Designing an antibody against a sugar-phosphate isomerase

The target is an RpiB/LacA/LacB family sugar-phosphate isomerase from Pseudomonadota: MSIIALAADHRGFALKKELLDYVRQLGFMPLDLGTNTTGRVDSQDYAVAAAKALKDGKAEKAIIICGSGNGIAMAANRFPHVRAAVCAHVTAARRAREHNDANMLSLGADFLGIEVIKECVEAFLKTDFQGGRYADRVARLTALDPKKL

The starting antibody Fv, numbered sequentially along each chain: VH: EVQLQESGPSLVKPSQTLSLTCSVTGDSVSRNGWSWIRKFPGNKLEYMGYIDNSGDTDYHPSLKSRISITRDTSKNQHYLQLSSVTTEDTATYYCANLGLAYWGEGTLVTVSA VL: DIVLTQSPATLSVTPGDSVSLSCRASQSVISVLHWYQQKSHESPRLLIKYANFLESGIPSRFSGSGSGTDFTLSINSVETEDFGMYFCQQDLYDPATFGGGTKLEIK

This is the structural model for those sequences.
């Protein structure tokens, strides 16, 4: 059973709780990385926790949540093994998987309705990477060296 | 199923370099990250450092000047070198995956004259 | 470095007792705290990851709780095979660090 990490700041707390149940209903095992309080927290810490879970092999994919989805995704994408996609509709989520082998789905709790969110989550978790020429593009992305800037 | 096995000398003299090999079966050295951990007499564990799947390393700050973790993907092995050892480096040395879910059996290395 | 303080250092119990082991971090590690068991002459074994997620193959009598700085490993109805050392570990911040351990021994 595939393990899916879920991480959210305080603005994504309520949505994360609902998605823990939904991910289980879809046949995956949720790993709750927090936050587990409603008090203000820094979304960057939860992006790091999600990135660590993927790097260590403790989860296969992650769902990360903040108010807009942007801040937590920008933080997560600082790590070269992370491919986080901010998605606002099912087509974006499916394409992120098919073409970009996205391993994190980022969601904006302030902007998205629950039905759109559930469609994104299902598509993200159930859509296979297409491989082929897309694998070459992902390899080049992964090989980018920040020291060569 | 991932299996790890440490090998190397059990006795090293002070000021020499401690060199250990971790042999990996059931996974590719190039697909995962790998760690070295040591346990001192008295049951104190120290995370020494890792090499990730891209070949980048990160080391405990107290060891940074003397430690090297490397890999050979053709042999499916990764290595620890610790230079300028003292008796305080006497420990059981473990290799593990990056997430510390799979550990080798450990090898005791004694540093003494 | 983040210091993890485990207590008690030694816990003497009779099989069948239920126990709790404490780990306190010098600063918040969120939930990025893991628990390991090490029996005599064996390698450490991962029990609990991310404070409360039971590793595959670990008996359900083991459980974990806590977040931030205070964490607990609980063993419901200790069995004879459970005696040994227990370590907590954080890897949110570099360097990753281990606690000093709790020895669980037969009374």
């Amino acid at each position: 059973m595939s393990i899916i990490a879920l991480a959210a700041d305080h603005r994504g707390f309520a949505l994360k709780k609902e998605l823990l149940d939904y991910v289980r209903q879809l046949g995956f095992m949720p790993l709750d990385l927090g936050t587990n309080t409603t008090g203000r927290v820094d979304s960057q810490d939860y992006a790091v926790a999600a990135a660590k879970a993927l790097k260590d092999g403790k989860a296969e994919k992650a769902i990360i949540i903040c108010g807009s989805g942007n801040g937590i995704a920008m933080a997560a994408n600082r790590f070269p093994h992370v491919r986080a996609a901010v998605c606002a509709h099912v087509t974006a989520a499916r394409r992120a998987r098919e073409h970009n082998d996205a391993n994190m789905l980022s969601l904006g709790a302030d902007f998205l309705g629950i039905e759109v969110i559930k469609e994104c989550v299902e598509a993200f978790l159930k859509t296979d990477f297409q491989g082929g020429r897309y694998a070459d593009r992902v390899a080049r992305l992964t090989a980018l060296d920040p020291k060569k800037l | 199923e991932v299996q790890l096995q440490e090998s190397g000398p059990s006795l090293v003299k002070p000021s020499q370099t401690l060199s250990l090999t971790c042999s990996v079966t059931g996974d590719s050295v190039s697909r995962n990250g790998w760690s070295w951990i040591r346990k001192f007499p008295g049951n104190k564990l120290e995370y020494m450092g890792y090499i990730d799947n891209s070949g980048d390393t990160d080391y405990h700050p107290s060891l940074k000047s003397r430690i090297s973790i490397t890999r050979d993907t053709s042999k499916n092995q990764h290595y620890l070198q610790l230079s300028s050892v003292t008796t305080e480096d006497t420990a059981t040395y473990y290799c593990a995956n990056l997430g510390l879910a799979y550990w080798g059996e450990g090898t005791l290395v004694t540093v003494s004259a | 470095d983040i210091v993890l303080t485990q207590s008690p250092a030694t816990l003497s119990v009779t099989p069948g007792d239920s126990v709790s082991l404490s780990c306190r971090a010098s600063q918040s590690v969120i939930s990025v705290l893991h628990w390991y068991q090490q029996k005599s002459h064996e390698s450490p074994r991962l029990l609990i990851k991310y404070a409360n997620f039971l590793e595959s193959g670990i008996p359900s009598r083991f459980s974990g709780s806590g977040s931030g700085t205070d964490f607990t490993l609980s063993i419901n109805s200790v069995e004879t095979e459970d005696f040994g050392m227990y370590f907590c570990q954080q890897d949110l911040y570099d360097p990753a660090t281990f606690g000093g351990g709790t020895k669980l021994e037969i009374k």

All structures and binding changes here are computed predictions, not measurements.

1. Problem: Heavy L98 rests against target K55, and light D94 forms a salt bridge with target K52. What does heavy L98V + light D94R do? Solution: Predicted affinity is far lower, and the antibody has no reliable placement. Arginine puts a positive charge where a negative one paired with lysine, a likely source of repulsion, though the shorter valine may also contribute. The starting design stays.

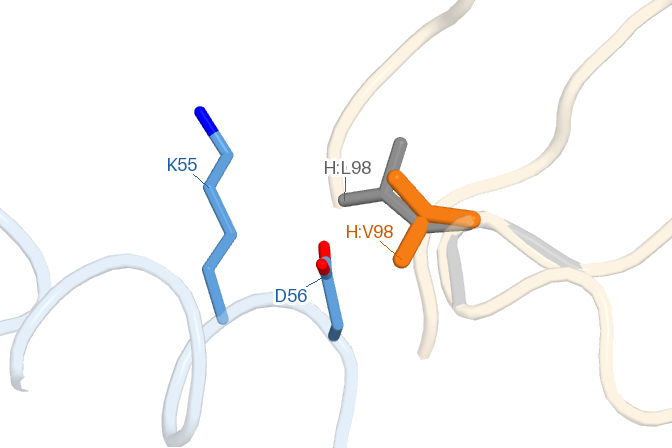
Heavy L98V laid onto the earlier pose near target K55 and D56, with the old side chain gray, the new one orange and target residues blue. Throughout, dashed lines are the polar contacts of just the one model drawn; the text goes by what most predictions agree on, which may be fewer bonds.

2. Problem: Heavy G99 grazes target D56 and K58, while heavy L98 and light D94 meet target K55 and K52, respectively. How does heavy L98R + heavy G99Q + light D94E fare? Solution: The variant is dropped, with much lower predicted affinity and an uncertain pose. Glutamate preserves the negative charge, so suspicion falls on the heavy loop, where arginine may repel the target lysines and glutamine may lack room.

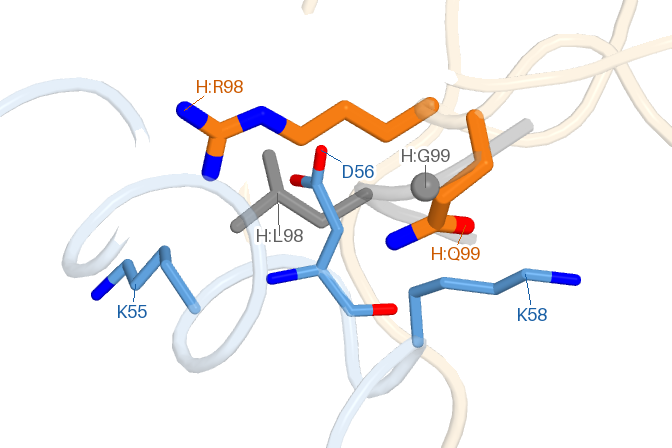
Heavy L98R + heavy G99Q with target K55, D56 and K58.

3. Problem: Light V32 touches target A49, and light L92 touches V48 on the same target helix. What follows from light V32T + light L92F? Solution: Predicted affinity is far higher, making this the best design so far. Light F92 reaches target D45 as well as V48, while light T32 only brushes target A49. Broader coverage of the helix by the ring is a plausible reason, but neither mutation is tested alone.

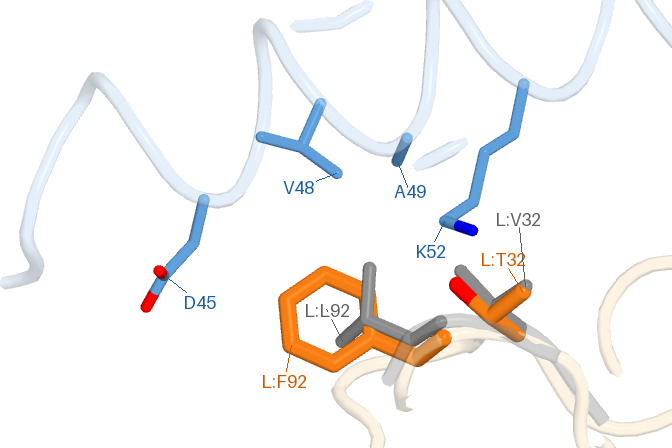
Light L92F + light V32T with target D45, V48, A49 and K52.

4. Problem: Light I30 lies against target Y46, and light F92 covers target D45 and V48. What happens with light I30D + light F92Y? Solution: Predicted affinity falls steeply, no dependable pose emerges, and neither mutation is kept. Aspartate replaces a hydrophobic contact with a negative charge near target D45, which is probably unfavorable. The added tyrosine hydroxyl could carry its own cost.

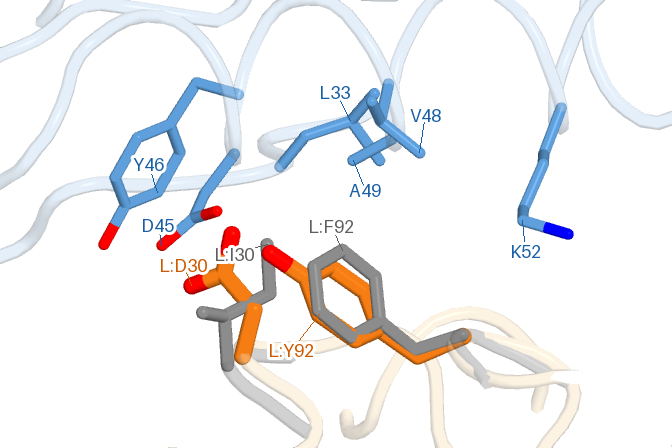
Light F92Y + light I30D laid onto the earlier pose, with target L33, D45, Y46, V48, A49 and K52.

5. Problem: Heavy L98 contacts target K55, while light S31 and T32 skim target L33 and A49, respectively. Where does heavy L98I + light S31K + light T32V lead? Solution: It gives much higher predicted affinity, and all three mutations carry forward. Heavy I98 touches target K55 and D56, light K31 lies along target L33 and hydrogen-bonds to the target D32 backbone, and light V32 regains its packing with target A49. Together these gains appear to outweigh the loss of heavy D52's packing with target K55 and light D91's salt bridge to target K58.

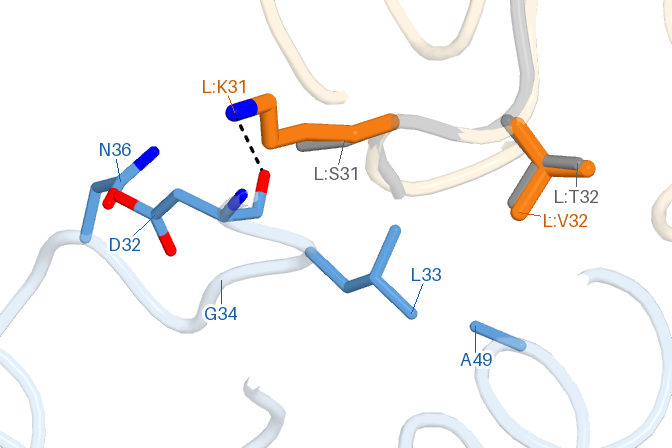
Light S31K + light T32V with target D32, L33, G34, N36 and A49.

6. Problem: Light H34 touches target K58. Light Y50 sits among target L31, L33, A53 and K58, hydrogen-bonding to the backbone of that alanine. What is the effect of light H34A + light Y50R? Solution: Predicted affinity is far lower, with no convincing pose, so the best design so far stands. Arginine probably fits the partly hydrophobic patch poorly and may repel target K58, while alanine offers less contact surface than histidine.

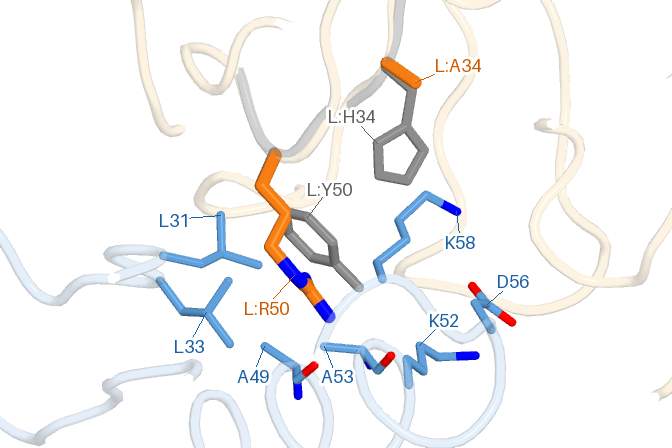
Light Y50R + light H34A laid onto the earlier pose, with target L31, L33, A49, K52, A53, D56 and K58.

7. Problem: Light V32 meets target A49, and light F53 lies across the target strand residues I3, M29 and L31. How does light V32T + light F53G compare? Solution: Its predicted affinity is much lower, and it is set aside. Light G53 holds no lasting contact, and light T32 scarcely reaches target A49. New salt bridges (light K31 to target D32, light D91 to target K58) and a hydrogen bond from light H34 to target K58 do not compensate. Since the threonine also appears in the improved variant 3, losing the ring is the likelier cause.

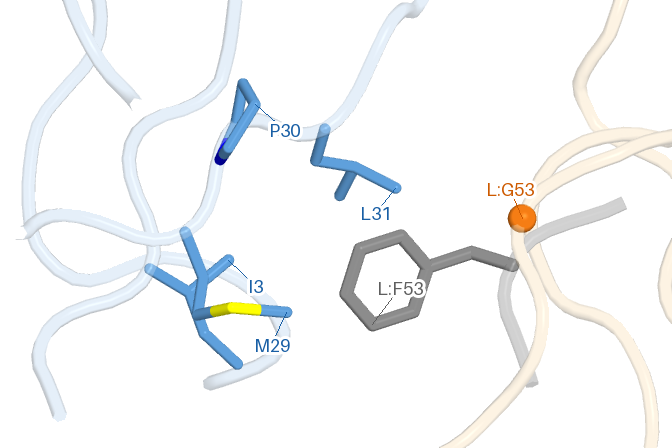
Light F53G with target I3, M29, P30 and L31.

8. Problem: Light F53 covers target I3, M29 and L31, and light F92 covers target D45 and V48. What comes of light F53W + light F92L? Solution: Predicted affinity is about the same, and the best design so far is retained. Light W53 keeps the strand contacts and adds target K58, which light K49 releases. Light L92 touches target V48 and A49, light Y93 gains a hydrogen bond to target D45, and light Y50 reaches target D56. Both positions may accept another large hydrophobic residue, or a gain and a loss may cancel.

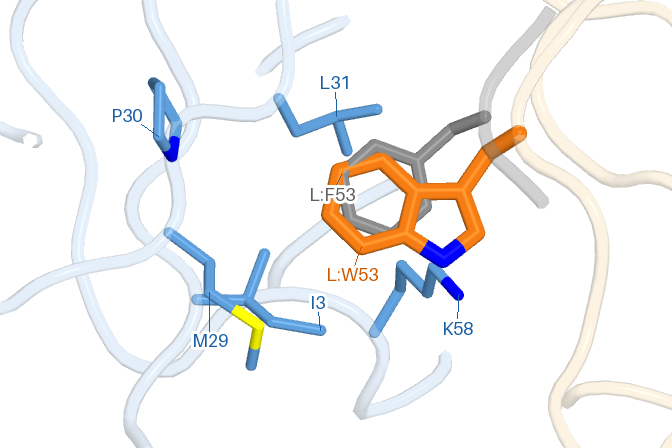
Light F53W with target I3, M29, P30, L31 and K58.

9. Problem: Light I30 contacts target D45 and Y46, while light K31 touches target L33 and bonds to the target D32 backbone. What does light I30V + light K31A change? Solution: Predicted affinity is lower, so both mutations are left behind. The smaller residues keep the same packing partners, but light A31 cannot make lysine's hydrogen bond. That loss may explain the decline, although valine's reduced bulk could matter too.

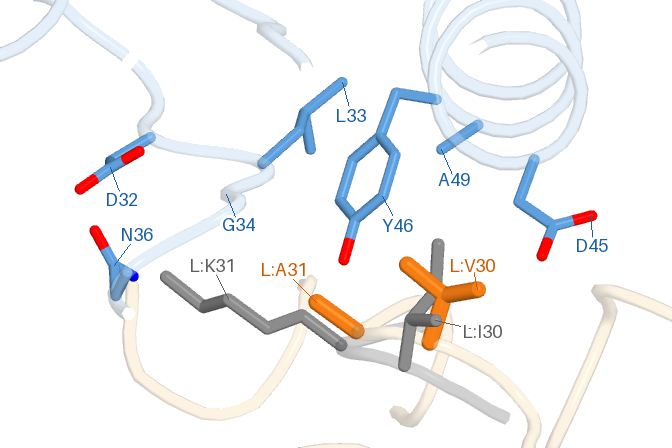
Light I30V + light K31A with target D32, L33, G34, N36, D45, Y46 and A49.

10. Problem: Light I30 rests on target D45 and Y46, and light Y50 on target L31, L33, A53 and K58. How does the design respond to light I30L + light Y50E? Solution: With far lower predicted affinity and no trustworthy pose, the variant is discarded. Leucine is a conservative change, so the likelier cause is glutamate, which removes the ring and brings charge to the target leucines.

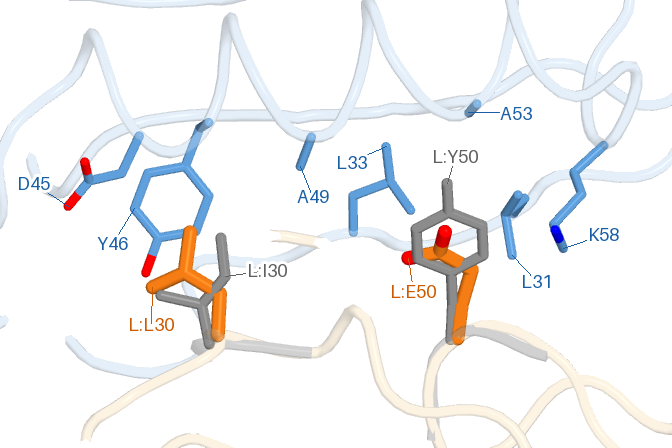
Light Y50E + light I30L laid onto the earlier pose, with target L31, L33, D45, Y46, A49, A53 and K58.

11. Problem: The heavy G99 backbone hydrogen-bonds to target K58, and light I30 adjoins target D45 and Y46. What about heavy G99R + light I30F? Solution: Predicted affinity drops sharply, the placement is uncertain, and neither mutation stays. Both add bulk that may crowd the interface, and arginine could also repel target K58.

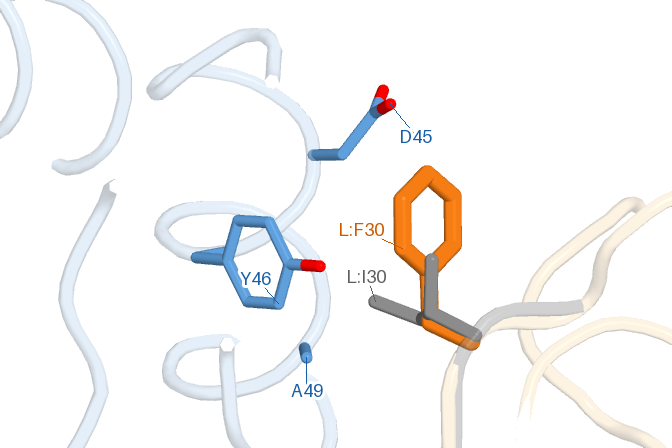
Light I30F laid onto the earlier pose, with target D45, Y46 and A49.

12. Problem: Neither heavy L100 nor light N52 touches the target consistently. What does heavy L100M + light N52D do? Solution: Predicted affinity is higher, and this becomes the best design so far. The new residues make no steady target contact either, so their contacts do not explain the gain.

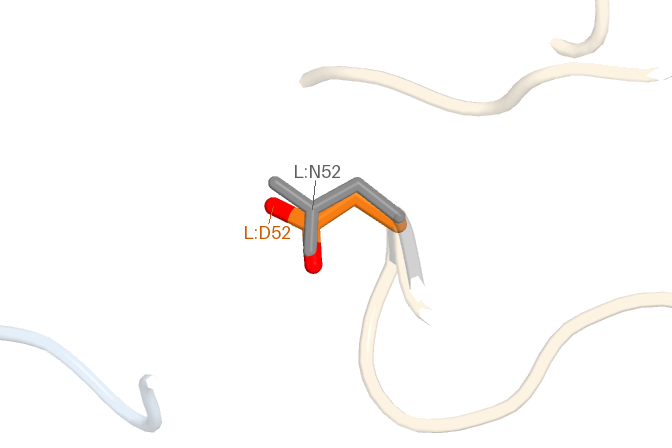
Light N52D, with no target residue near enough to draw.

13. Problem: Light F53 now touches target I3, M29, L31 and K58, and light F92 still meets target D45 and V48. How does light F53G + light F92H turn out? Solution: Much lower predicted affinity and an unresolved pose rule it out. As in variant 7, glycine probably leaves the target's hydrophobic strands uncovered. The more polar histidine may also suit target V48 less well.

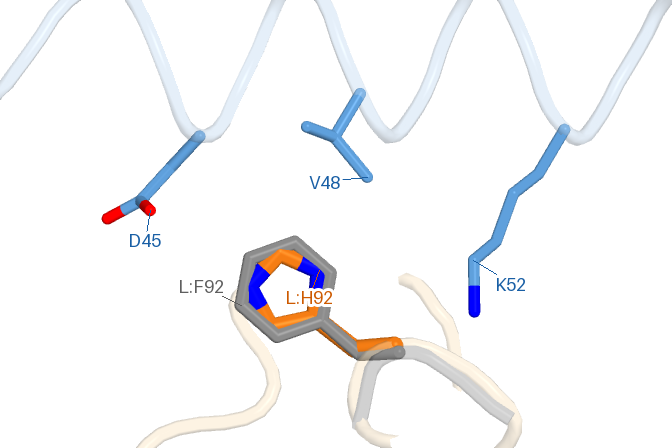
Light F92H with target D45, V48 and K52.

14. Problem: Light Y50 contacts target L31, L33, A53, D56 and K58, with hydrogen bonds to target D56 and the backbone of target K52 and A53. Light F92 lies on target D45 and V48. What results from light Y50G + light F92V? Solution: Predicted affinity is far lower, with no credible pose, and the variant is dropped. Removing both rings presumably strips away much of the packing, along with the tyrosine's hydrogen bonds.

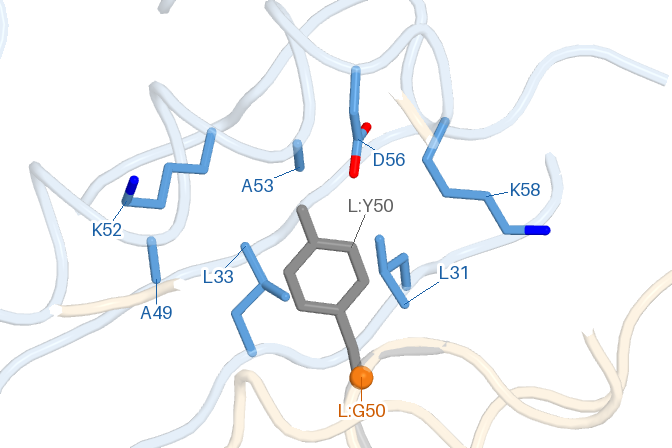
Light Y50G laid onto the earlier pose, with target L31, L33, A49, K52, A53, D56 and K58.

15. Problem: Light Y50 has those same contacts, light E55 forms a salt bridge with target K58, and light D94 just brushes target K52. What happens with light Y50F + light E55Q + light D94W? Solution: Predicted affinity is much lower, and none is kept. The antibody shifts: light F50 only grazes target A49, light Q55 and W94 hold no stable contact, and heavy I98 leaves target K55. Losing the tyrosine hydroxyl may loosen the pose, but the lost salt bridge and the bulky tryptophan are also candidates.

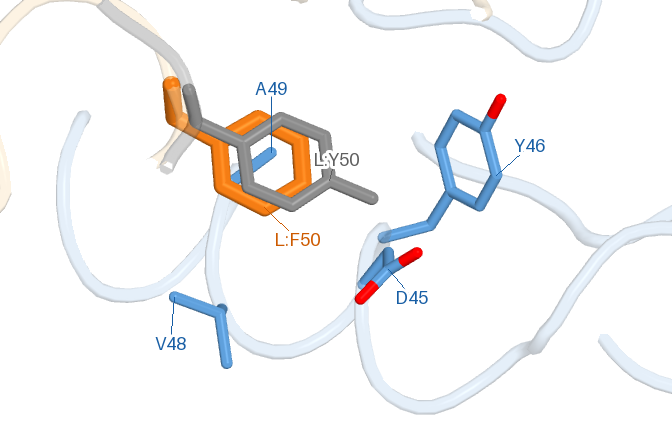
Light Y50F, with the earlier antibody laid onto the variant's pose, near target D45, Y46, V48 and A49.

The best design overall is variant 12, which carries heavy L98I + heavy L100M + light S31K + light N52D + light L92F and has far higher predicted affinity than the start: VH: EVQLQESGPSLVKPSQTLSLTCSVTGDSVSRNGWSWIRKFPGNKLEYMGYIDNSGDTDYHPSLKSRISITRDTSKNQHYLQLSSVTTEDTATYYCANIGMAYWGEGTLVTVSA VL: DIVLTQSPATLSVTPGDSVSLSCRASQSVIKVLHWYQQKSHESPRLLIKYADFLESGIPSRFSGSGSGTDFTLSINSVETEDFGMYFCQQDFYDPATFGGGTKLEIK

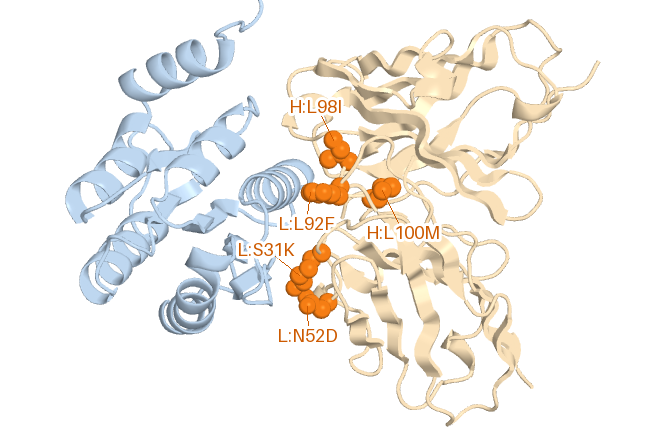
The final complex, with the target pale blue, the antibody pale orange and side chains that differ from the start as orange spheres.

The predictions favor an interface built around light-chain aromatics. Light Y50 combines packing with hydrogen bonds, and every variant replacing it fares far worse, though always alongside other mutations. Light position 53 suits phenylalanine, or possibly tryptophan, over target I3, M29 and L31. Along the target helix, the favored residues are hydrophobic: light I30, light V32 and a large side chain such as phenylalanine at light position 92.

Around this core, the favored design pairs light K31 with the target D32 backbone, light K49 with target D56, and light E55 with target K58, while heavy Y50, D52 and I98 surround target K55. The predictions argue against glycine in place of the central rings, charge at light positions 30 and 50, bulk at heavy position 99, and arginine near target K52, K55 and K58.